Nanobody variants against a DUF2190 family protein

The target is a DUF2190 family protein: MAKNYVEDGNVLTLIAPAGGVKSGVPAVIGDLVVVPLVDAAEGEPFAGKTGGVWSLPAAAGLTQGAKCSVLNGELVAAATADSVAFGKITEPTVDGFASAMLIQQ

The starting nanobody, numbered sequentially along its chain: QVQLVESGGGLVQAGGSLRLSCAASGFPDWITALAWFRRAPGKEREFVAAIMVTSEWTYYADSVKGRFTISRDHAKNTVSLQMNSLRPEDTAVYYCAAMSPGRGRTFRDDRVYYWGQGTRVTVSA

All structures and outcomes here come from computed predictions, not from measurements of binding.

The first step is G102W/R105Y, in the binder's CDR3. Gly102 only grazes target Phe97, while Arg105 hydrogen-bonds to the backbone of target Val94 and lies against Asp95 and Phe97. Predicted affinity rises, and the variant becomes the working design. Trp102 merely brushes target Ser23, Gly24 and Phe97, and Tyr105 makes no lasting contact, but binder Arg103 now rests on Phe97. The benefit may be indirect and cannot be assigned to either mutation.

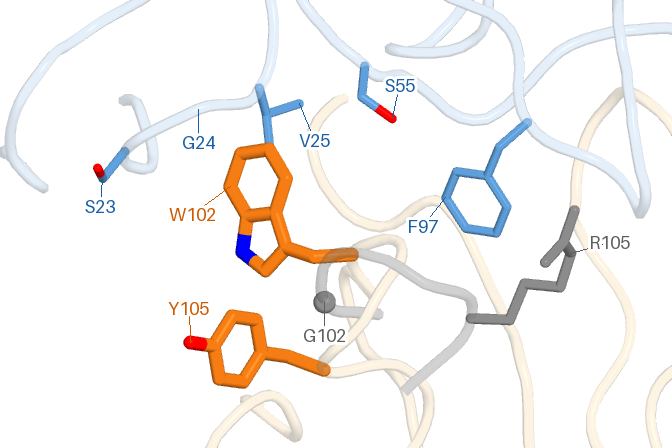
G102W/R105Y near target Ser23, Gly24 and Phe97, with the old binder laid onto the new pose, old side chains gray, new ones orange and target residues blue. The close-ups each come from a single predicted structure, whose polar contacts are dashed; the text follows the consensus of the predictions, so the two can differ.

Next comes T54V, in CDR2. Thr54 sits against target Leu71 and Glu74, hydrogen-bonding to the latter through both backbone and side chain. Predicted binding is much stronger, and the mutation is kept. Val54 retains the packing and the backbone bond, and binder Thr32 gains contact with target Pro57. Valine has a methyl in place of threonine's hydroxyl, which probably suits the nonpolar leucine better.

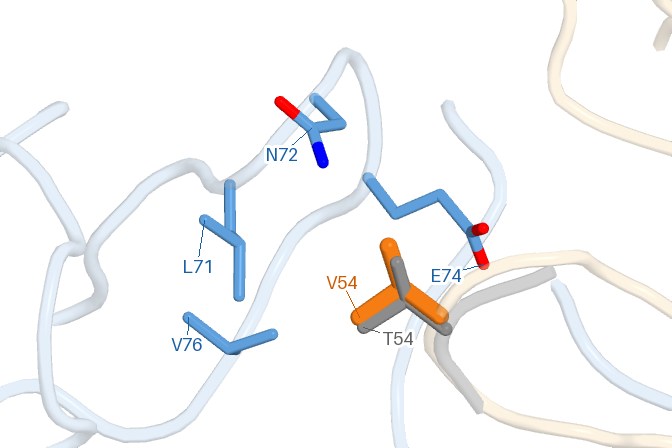
T54V beside target Leu71, Glu74 and Val76.

S55G changes the neighboring binder residue, Ser55, which also bonds to target Glu74 through backbone and side chain. Predicted affinity falls sharply, so serine stays. The variant cannot be placed reliably on the target. Glycine lacks the hydroxyl and may also make the loop too flexible.

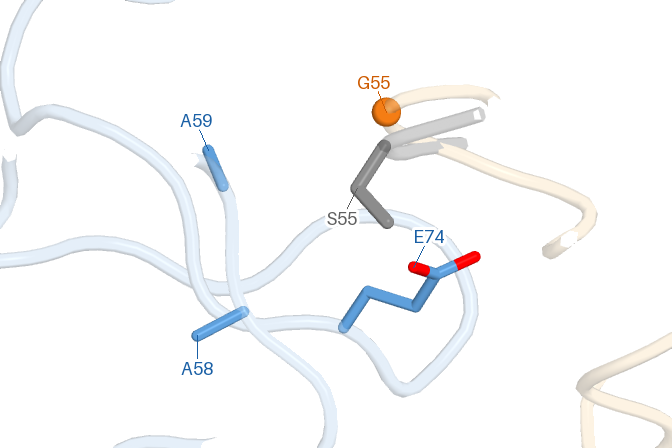
S55G laid onto the earlier design's pose, near target Ala58, Ala59 and Glu74.

W30Y/T32N alters CDR1. Trp30 bonds to the backbone of target Gly19 and covers Val21, Lys22 and Val25, while Thr32 touches target Pro57, Gly73 and Glu74. The pair decreases predicted affinity and is dropped. Tyr30 packs similarly but loses the hydrogen bond, and Asn32 reaches only Glu74. These losses apparently outweigh a new bond from binder Arg111 to the backbone of target Ser23.

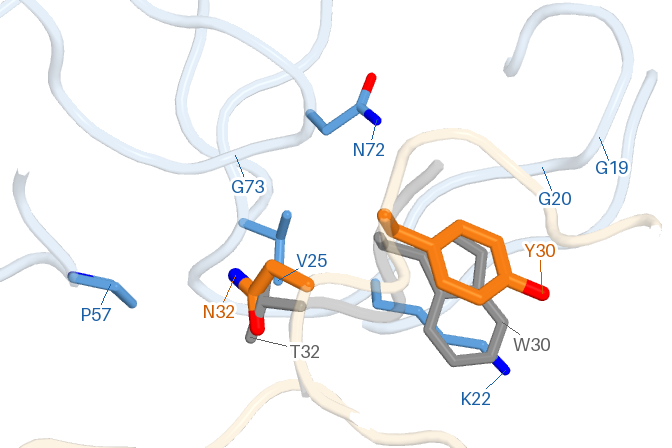
W30Y/T32N with target Gly19, Lys22, Val25 and Pro57.

M52K replaces Met52, a CDR2 residue lying against target Pro57 and Glu74. Predicted binding is far weaker, and methionine is retained. No dependable bound structure emerges. Despite the nearby glutamate, a likely explanation is the cost of burying a charge beside the proline ring.

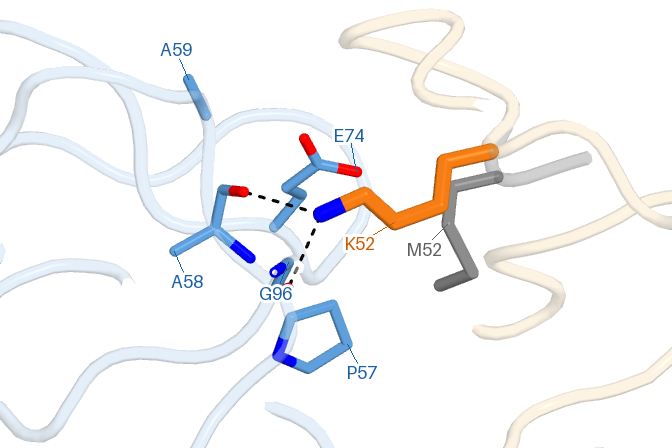
M52K near target Pro57 and Glu74.

In CDR1, D29Y replaces an aspartate that only skims target Asn72 and Gly73. Predicted affinity increases, and Tyr29 joins the working design. It lies across target Val21, Val25, Pro26 and Ala27 and hydrogen-bonds to the Val25 backbone, although binder Thr32 loses target Pro57. Tyrosine seems well matched here, offering a ring for the nonpolar side chains and a hydroxyl for the exposed backbone.

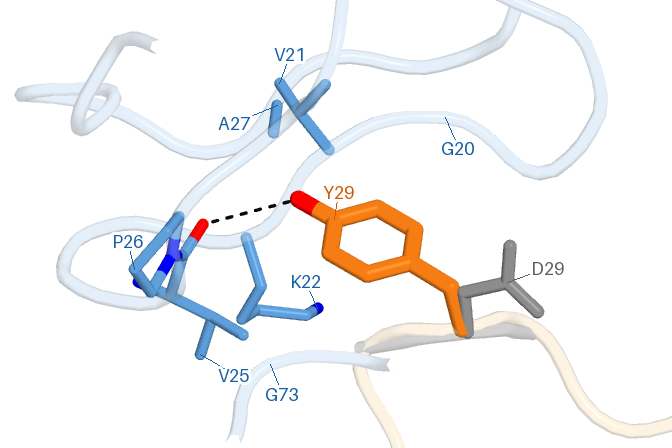
D29Y with target Val21, Val25, Pro26 and Ala27.

Y29M then exchanges that ring, with its packing and its bond to target Val25, for a flexible side chain. Predicted affinity falls, so tyrosine remains. Met29 leaves the patch for target Asn72, while binder Tyr59 gains packing against target Asp95. Hydrophobicity alone appears insufficient at position 29.

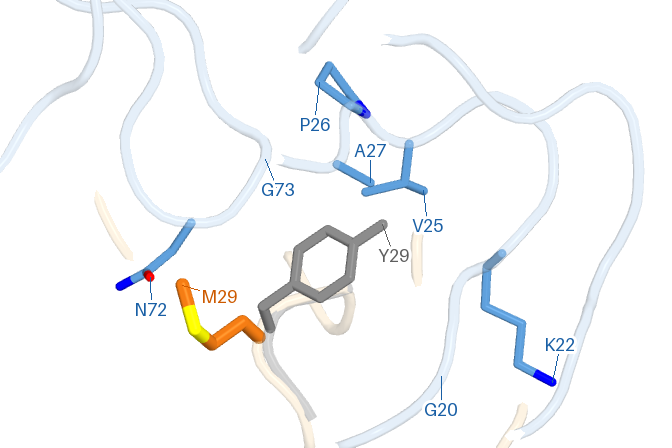
Y29M with target Val25, Pro26, Ala27 and Asn72.

S55R puts a long, positive side chain where binder Ser55 makes its hydrogen bonds to target Glu74. The result is a large decrease in predicted affinity, and the mutation is discarded. The bound arrangement is uncertain. Taken with the glycine result, this suggests that a small hydrogen-bonding group matters more than an opposite charge.

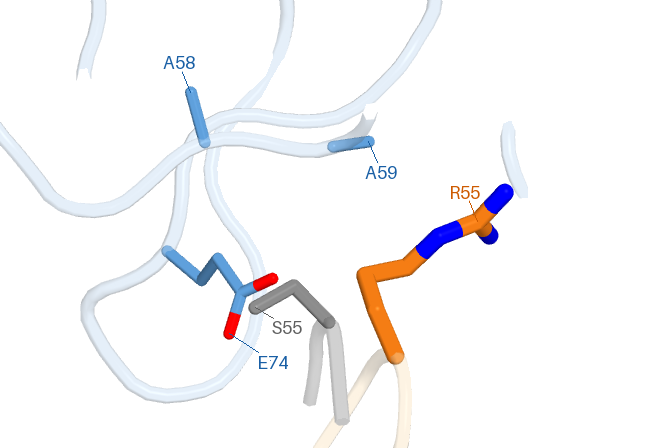
S55R near target Ala58, Ala59 and Glu74.

Y29S/W57N changes two aromatic residues. Tyr29 covers the patch around target Val25, and Trp57, in CDR2, bonds to the backbone of target Ala58 while contacting Ala60, Thr93, Asp95 and Gly96. Predicted binding is much weaker, and neither mutation is kept. Ser29 scarcely reaches target Asn72 and Gly73, and Asn57 only grazes Ala58 and Gly96. Both are probably too small to cover the vacated surfaces.

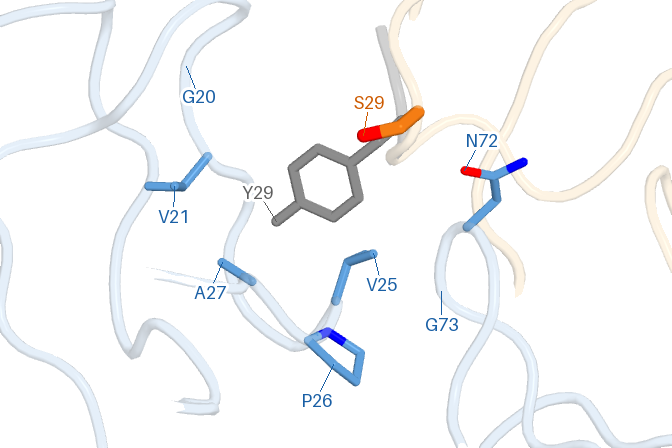
The Y29S site with target Val25, Pro26, Asn72 and Gly73.

R103D reverses a charge in CDR3. Arg103 forms a salt bridge with target Glu91, hydrogen-bonds to the target's own Ser55 and Phe97 backbone, and leans on Phe97. Predicted affinity rises, and Asp103 is carried forward. It hardly touches Phe97, and binder Tyr29 loses target Val21. However, binder Thr32 and Tyr59 gain packing against target Pro57 and Asp95 respectively, and binder Arg111 bonds to the backbone of target Ser23. Giving up good local contacts may let the rest of the interface settle better.

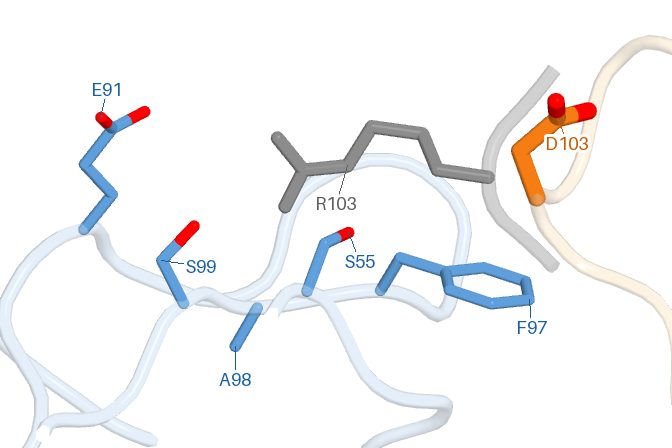
R103D with target Ser55, Glu91 and Phe97.

Y105L changes a CDR3 tyrosine that has only a glancing contact with target Asp95. Predicted affinity decreases steeply, leaving the working design unchanged. Leu105 settles against target Phe97, but the contacts just gained by binder Thr32, Tyr59 and Arg111 disappear. Tyr105 may therefore help position the binder while touching little itself.

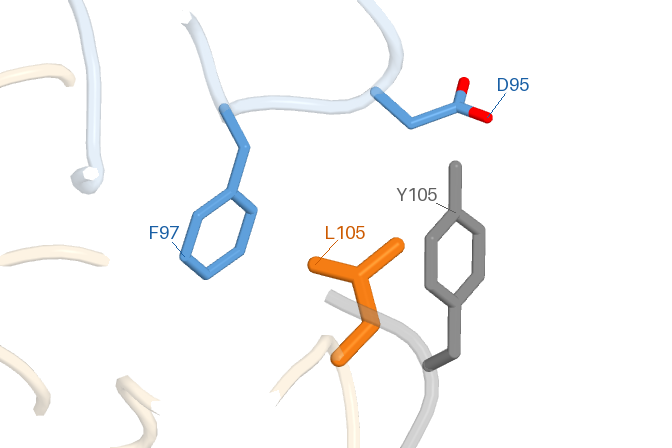
Y105L beside target Asp95 and Phe97.

Y29M/T32Q returns to CDR1, where Tyr29 covers target Val25, Pro26 and Ala27, and Thr32 meets target Pro57, Gly73 and Glu74. Predicted binding is far weaker, and the pair is set aside. Met29 again moves to target Asn72, while Gln32 touches Val25 and Pro57 and bonds to the Gly73 backbone. The fall exceeds that for Y29M alone, hinting that glutamine adds a cost, though the working design has changed in between.

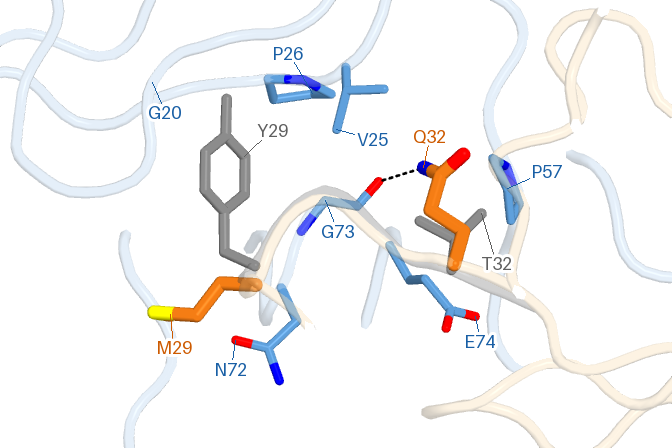
Y29M/T32Q with target Val25, Pro57, Asn72 and Gly73.

D103T/Y105M replaces two CDR3 residues that lightly touch target Phe97 and Asp95, respectively. Predicted affinity falls, and neither mutation is adopted. Thr103 hydrogen-bonds to target Ser55, Met105 contacts target Asp95, and both rest on Phe97. As with Y105L, binder Thr32, Tyr59 and Arg111 lose contacts, suggesting that closer CDR3 packing here compromises the fit elsewhere.

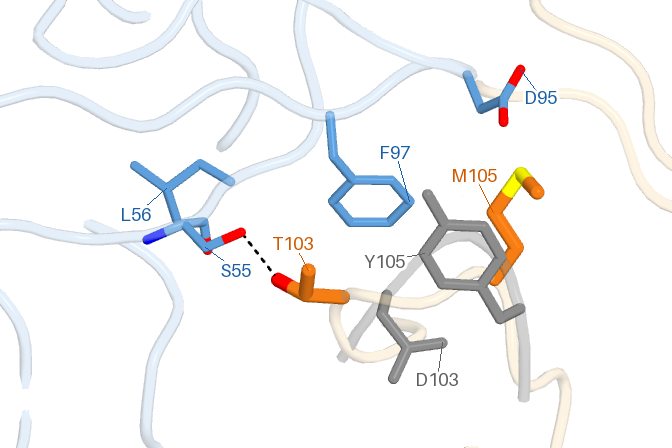
D103T/Y105M with target Ser55, Asp95 and Phe97.

Y29V/P101I removes the tyrosine bonded to target Val25 and a CDR3 proline that just reaches target Phe97. A large fall in predicted affinity follows, so both original residues stay. Val29 contacts target Asn72 and Ile101 meets Phe97, while binder Thr32 loses target Pro57 and Glu74, and binder Arg111 loses its bond. Valine probably cannot span the tyrosine's patch, and losing proline may loosen CDR3.

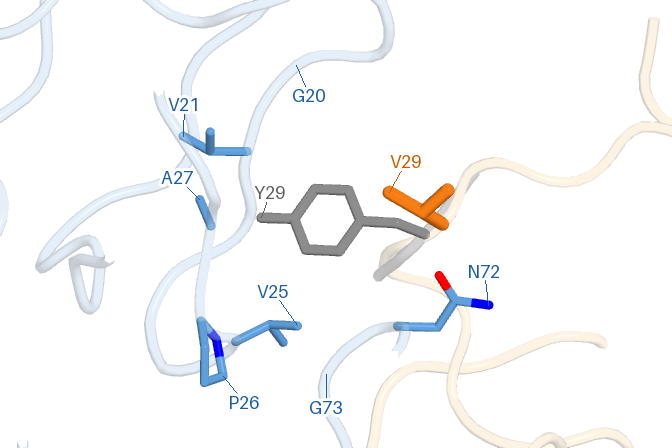
The Y29V site with target Val25, Pro26, Ala27 and Asn72.

Y29S/P101I pairs the same proline replacement, beside target Phe97, with serine in place of the tyrosine on target Val25. Predicted binding is again much weaker, and the variant is dropped. Ser29 only skims target Asn72 and Gly73, and Ile101 rests on Phe97. Binder Trp30 loses target Val21, and Thr32 loses the same contacts as before. Serine seems no better than valine, but the share due to P101I is unknown.

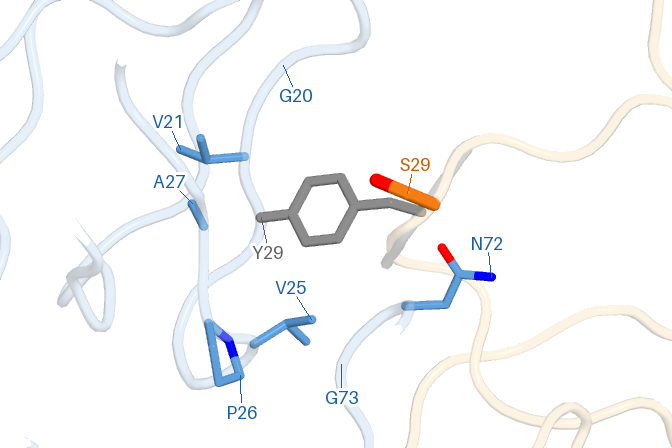
The Y29S site with target Val21, Val25, Asn72 and Gly73.

W57N, now alone, removes the CDR2 tryptophan that bonds to target Ala58 and spans Ala60, Thr93, Asp95 and Gly96. Predicted affinity decreases, and tryptophan is retained. Asn57 makes only faint contact with target Ala58 and Gly96, and binder Thr32 loses target Pro57. The broad indole ring likely bridges two target loops in a way asparagine cannot.

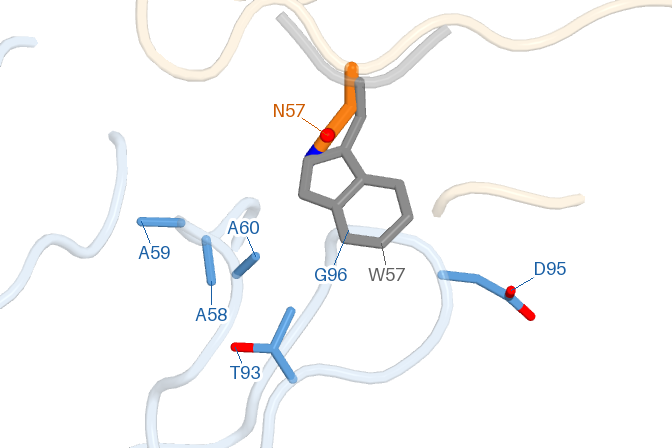
W57N with target Ala58, Ala60, Thr93, Asp95 and Gly96.

T32S/P101V trims a methyl from Thr32, which touches target Pro57, Gly73 and Glu74, and replaces the proline grazing target Phe97. Predicted affinity falls markedly, and the pair is not kept. Ser32 hardly reaches Glu74, Val101 lies against Phe97, and binder Arg111 loses its bond to target Ser23. Lost methyl packing, a less constrained CDR3, or both could be responsible.

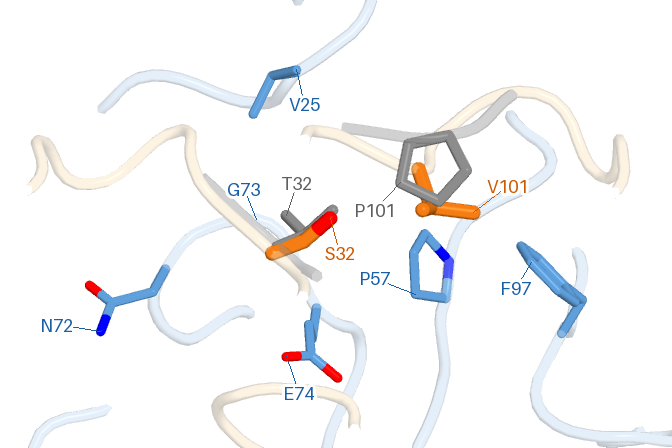
T32S/P101V with target Pro57, Gly73, Glu74 and Phe97.

T32H/M52L changes two binder residues that both contact target Pro57 and Glu74. Predicted binding is far weaker, so the working design stands. There is no trustworthy pose from which to read contacts. A bulkier histidine or a branched leucine may fit this shared space poorly, but the step does not separate them.

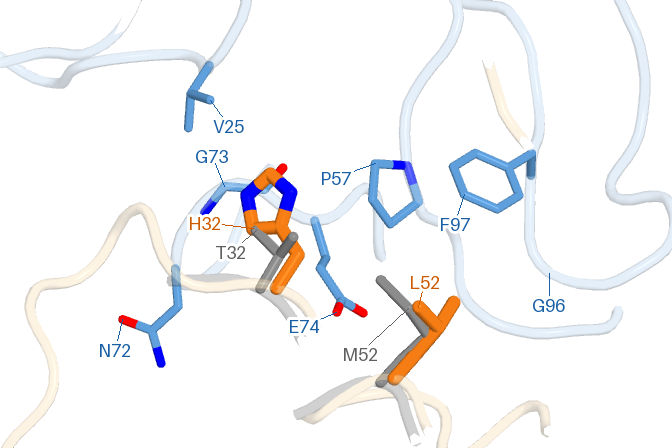
T32H/M52L near target Pro57, Gly73 and Glu74.

Y59L replaces a CDR2 tyrosine that lies against target Asp95 and bonds to its backbone. Predicted affinity decreases, and Tyr59 stays. Leu59 has no persistent contact. Binder Tyr29 picks up target Asn72, but binder Ser55 loses its side-chain bond to target Glu74, and binder Trp57 loses target Ala58 and Ala60. Tyr59 thus appears to steady the rest of CDR2.

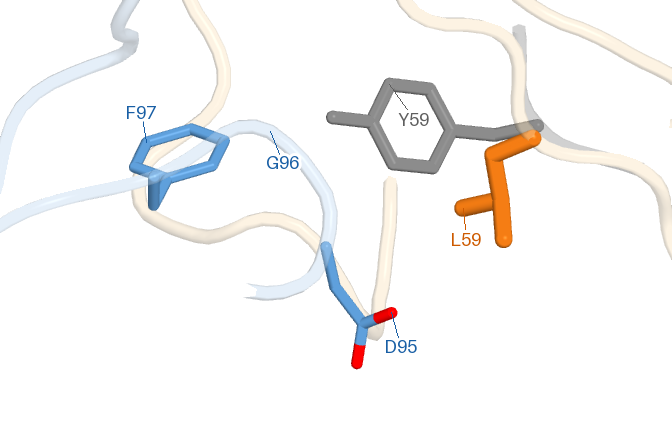
Y59L beside target Asp95, Gly96 and Phe97.

The best design overall carries D29Y/T54V/G102W/R103D/R105Y, with a confidently modelled interface and much stronger predicted binding than the start: QVQLVESGGGLVQAGGSLRLSCAASGFPYWITALAWFRRAPGKEREFVAAIMVVSEWTYYADSVKGRFTISRDHAKNTVSLQMNSLRPEDTAVYYCAAMSPWDGYTFRDDRVYYWGQGTRVTVSA

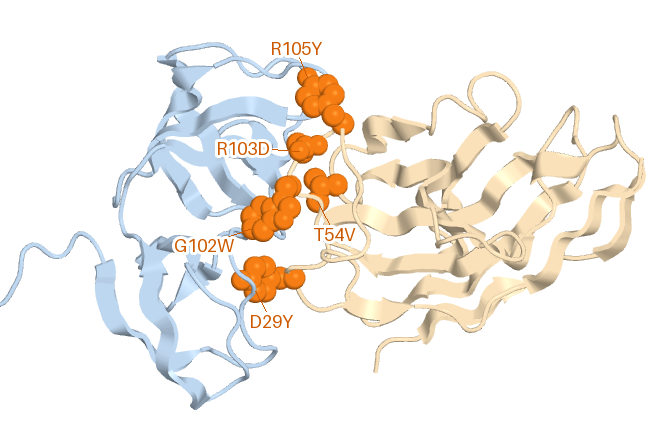
The final complex, with the target pale blue, the binder pale orange and side chains that differ from the start as orange spheres.

The predictions favor a binder that holds this target mainly through CDR1 and CDR2. In CDR1, they favor Tyr29 and Trp30, aromatic residues that cover the patch around target Val25 and bond to its backbone, together with a compact Thr32. In CDR2, the backbone of positions 53 to 55 bonds to target Glu74, supported by a flexible, nonpolar Met52, a small, hydrophobic Val54 and the hydroxyl of Ser55. Binder Trp57 and Tyr59 supply large hydrogen-bonding rings near target Ala58 and Asp95.

In CDR3, the predictions favor light contact, with Asp103 and Tyr105 alongside Pro101 and Trp102, although the latter two are never changed alone. They disfavor shrinking the interface aromatics, placing a positive charge at 52 or 55, and adding packing against target Phe97 at the expense of contacts elsewhere.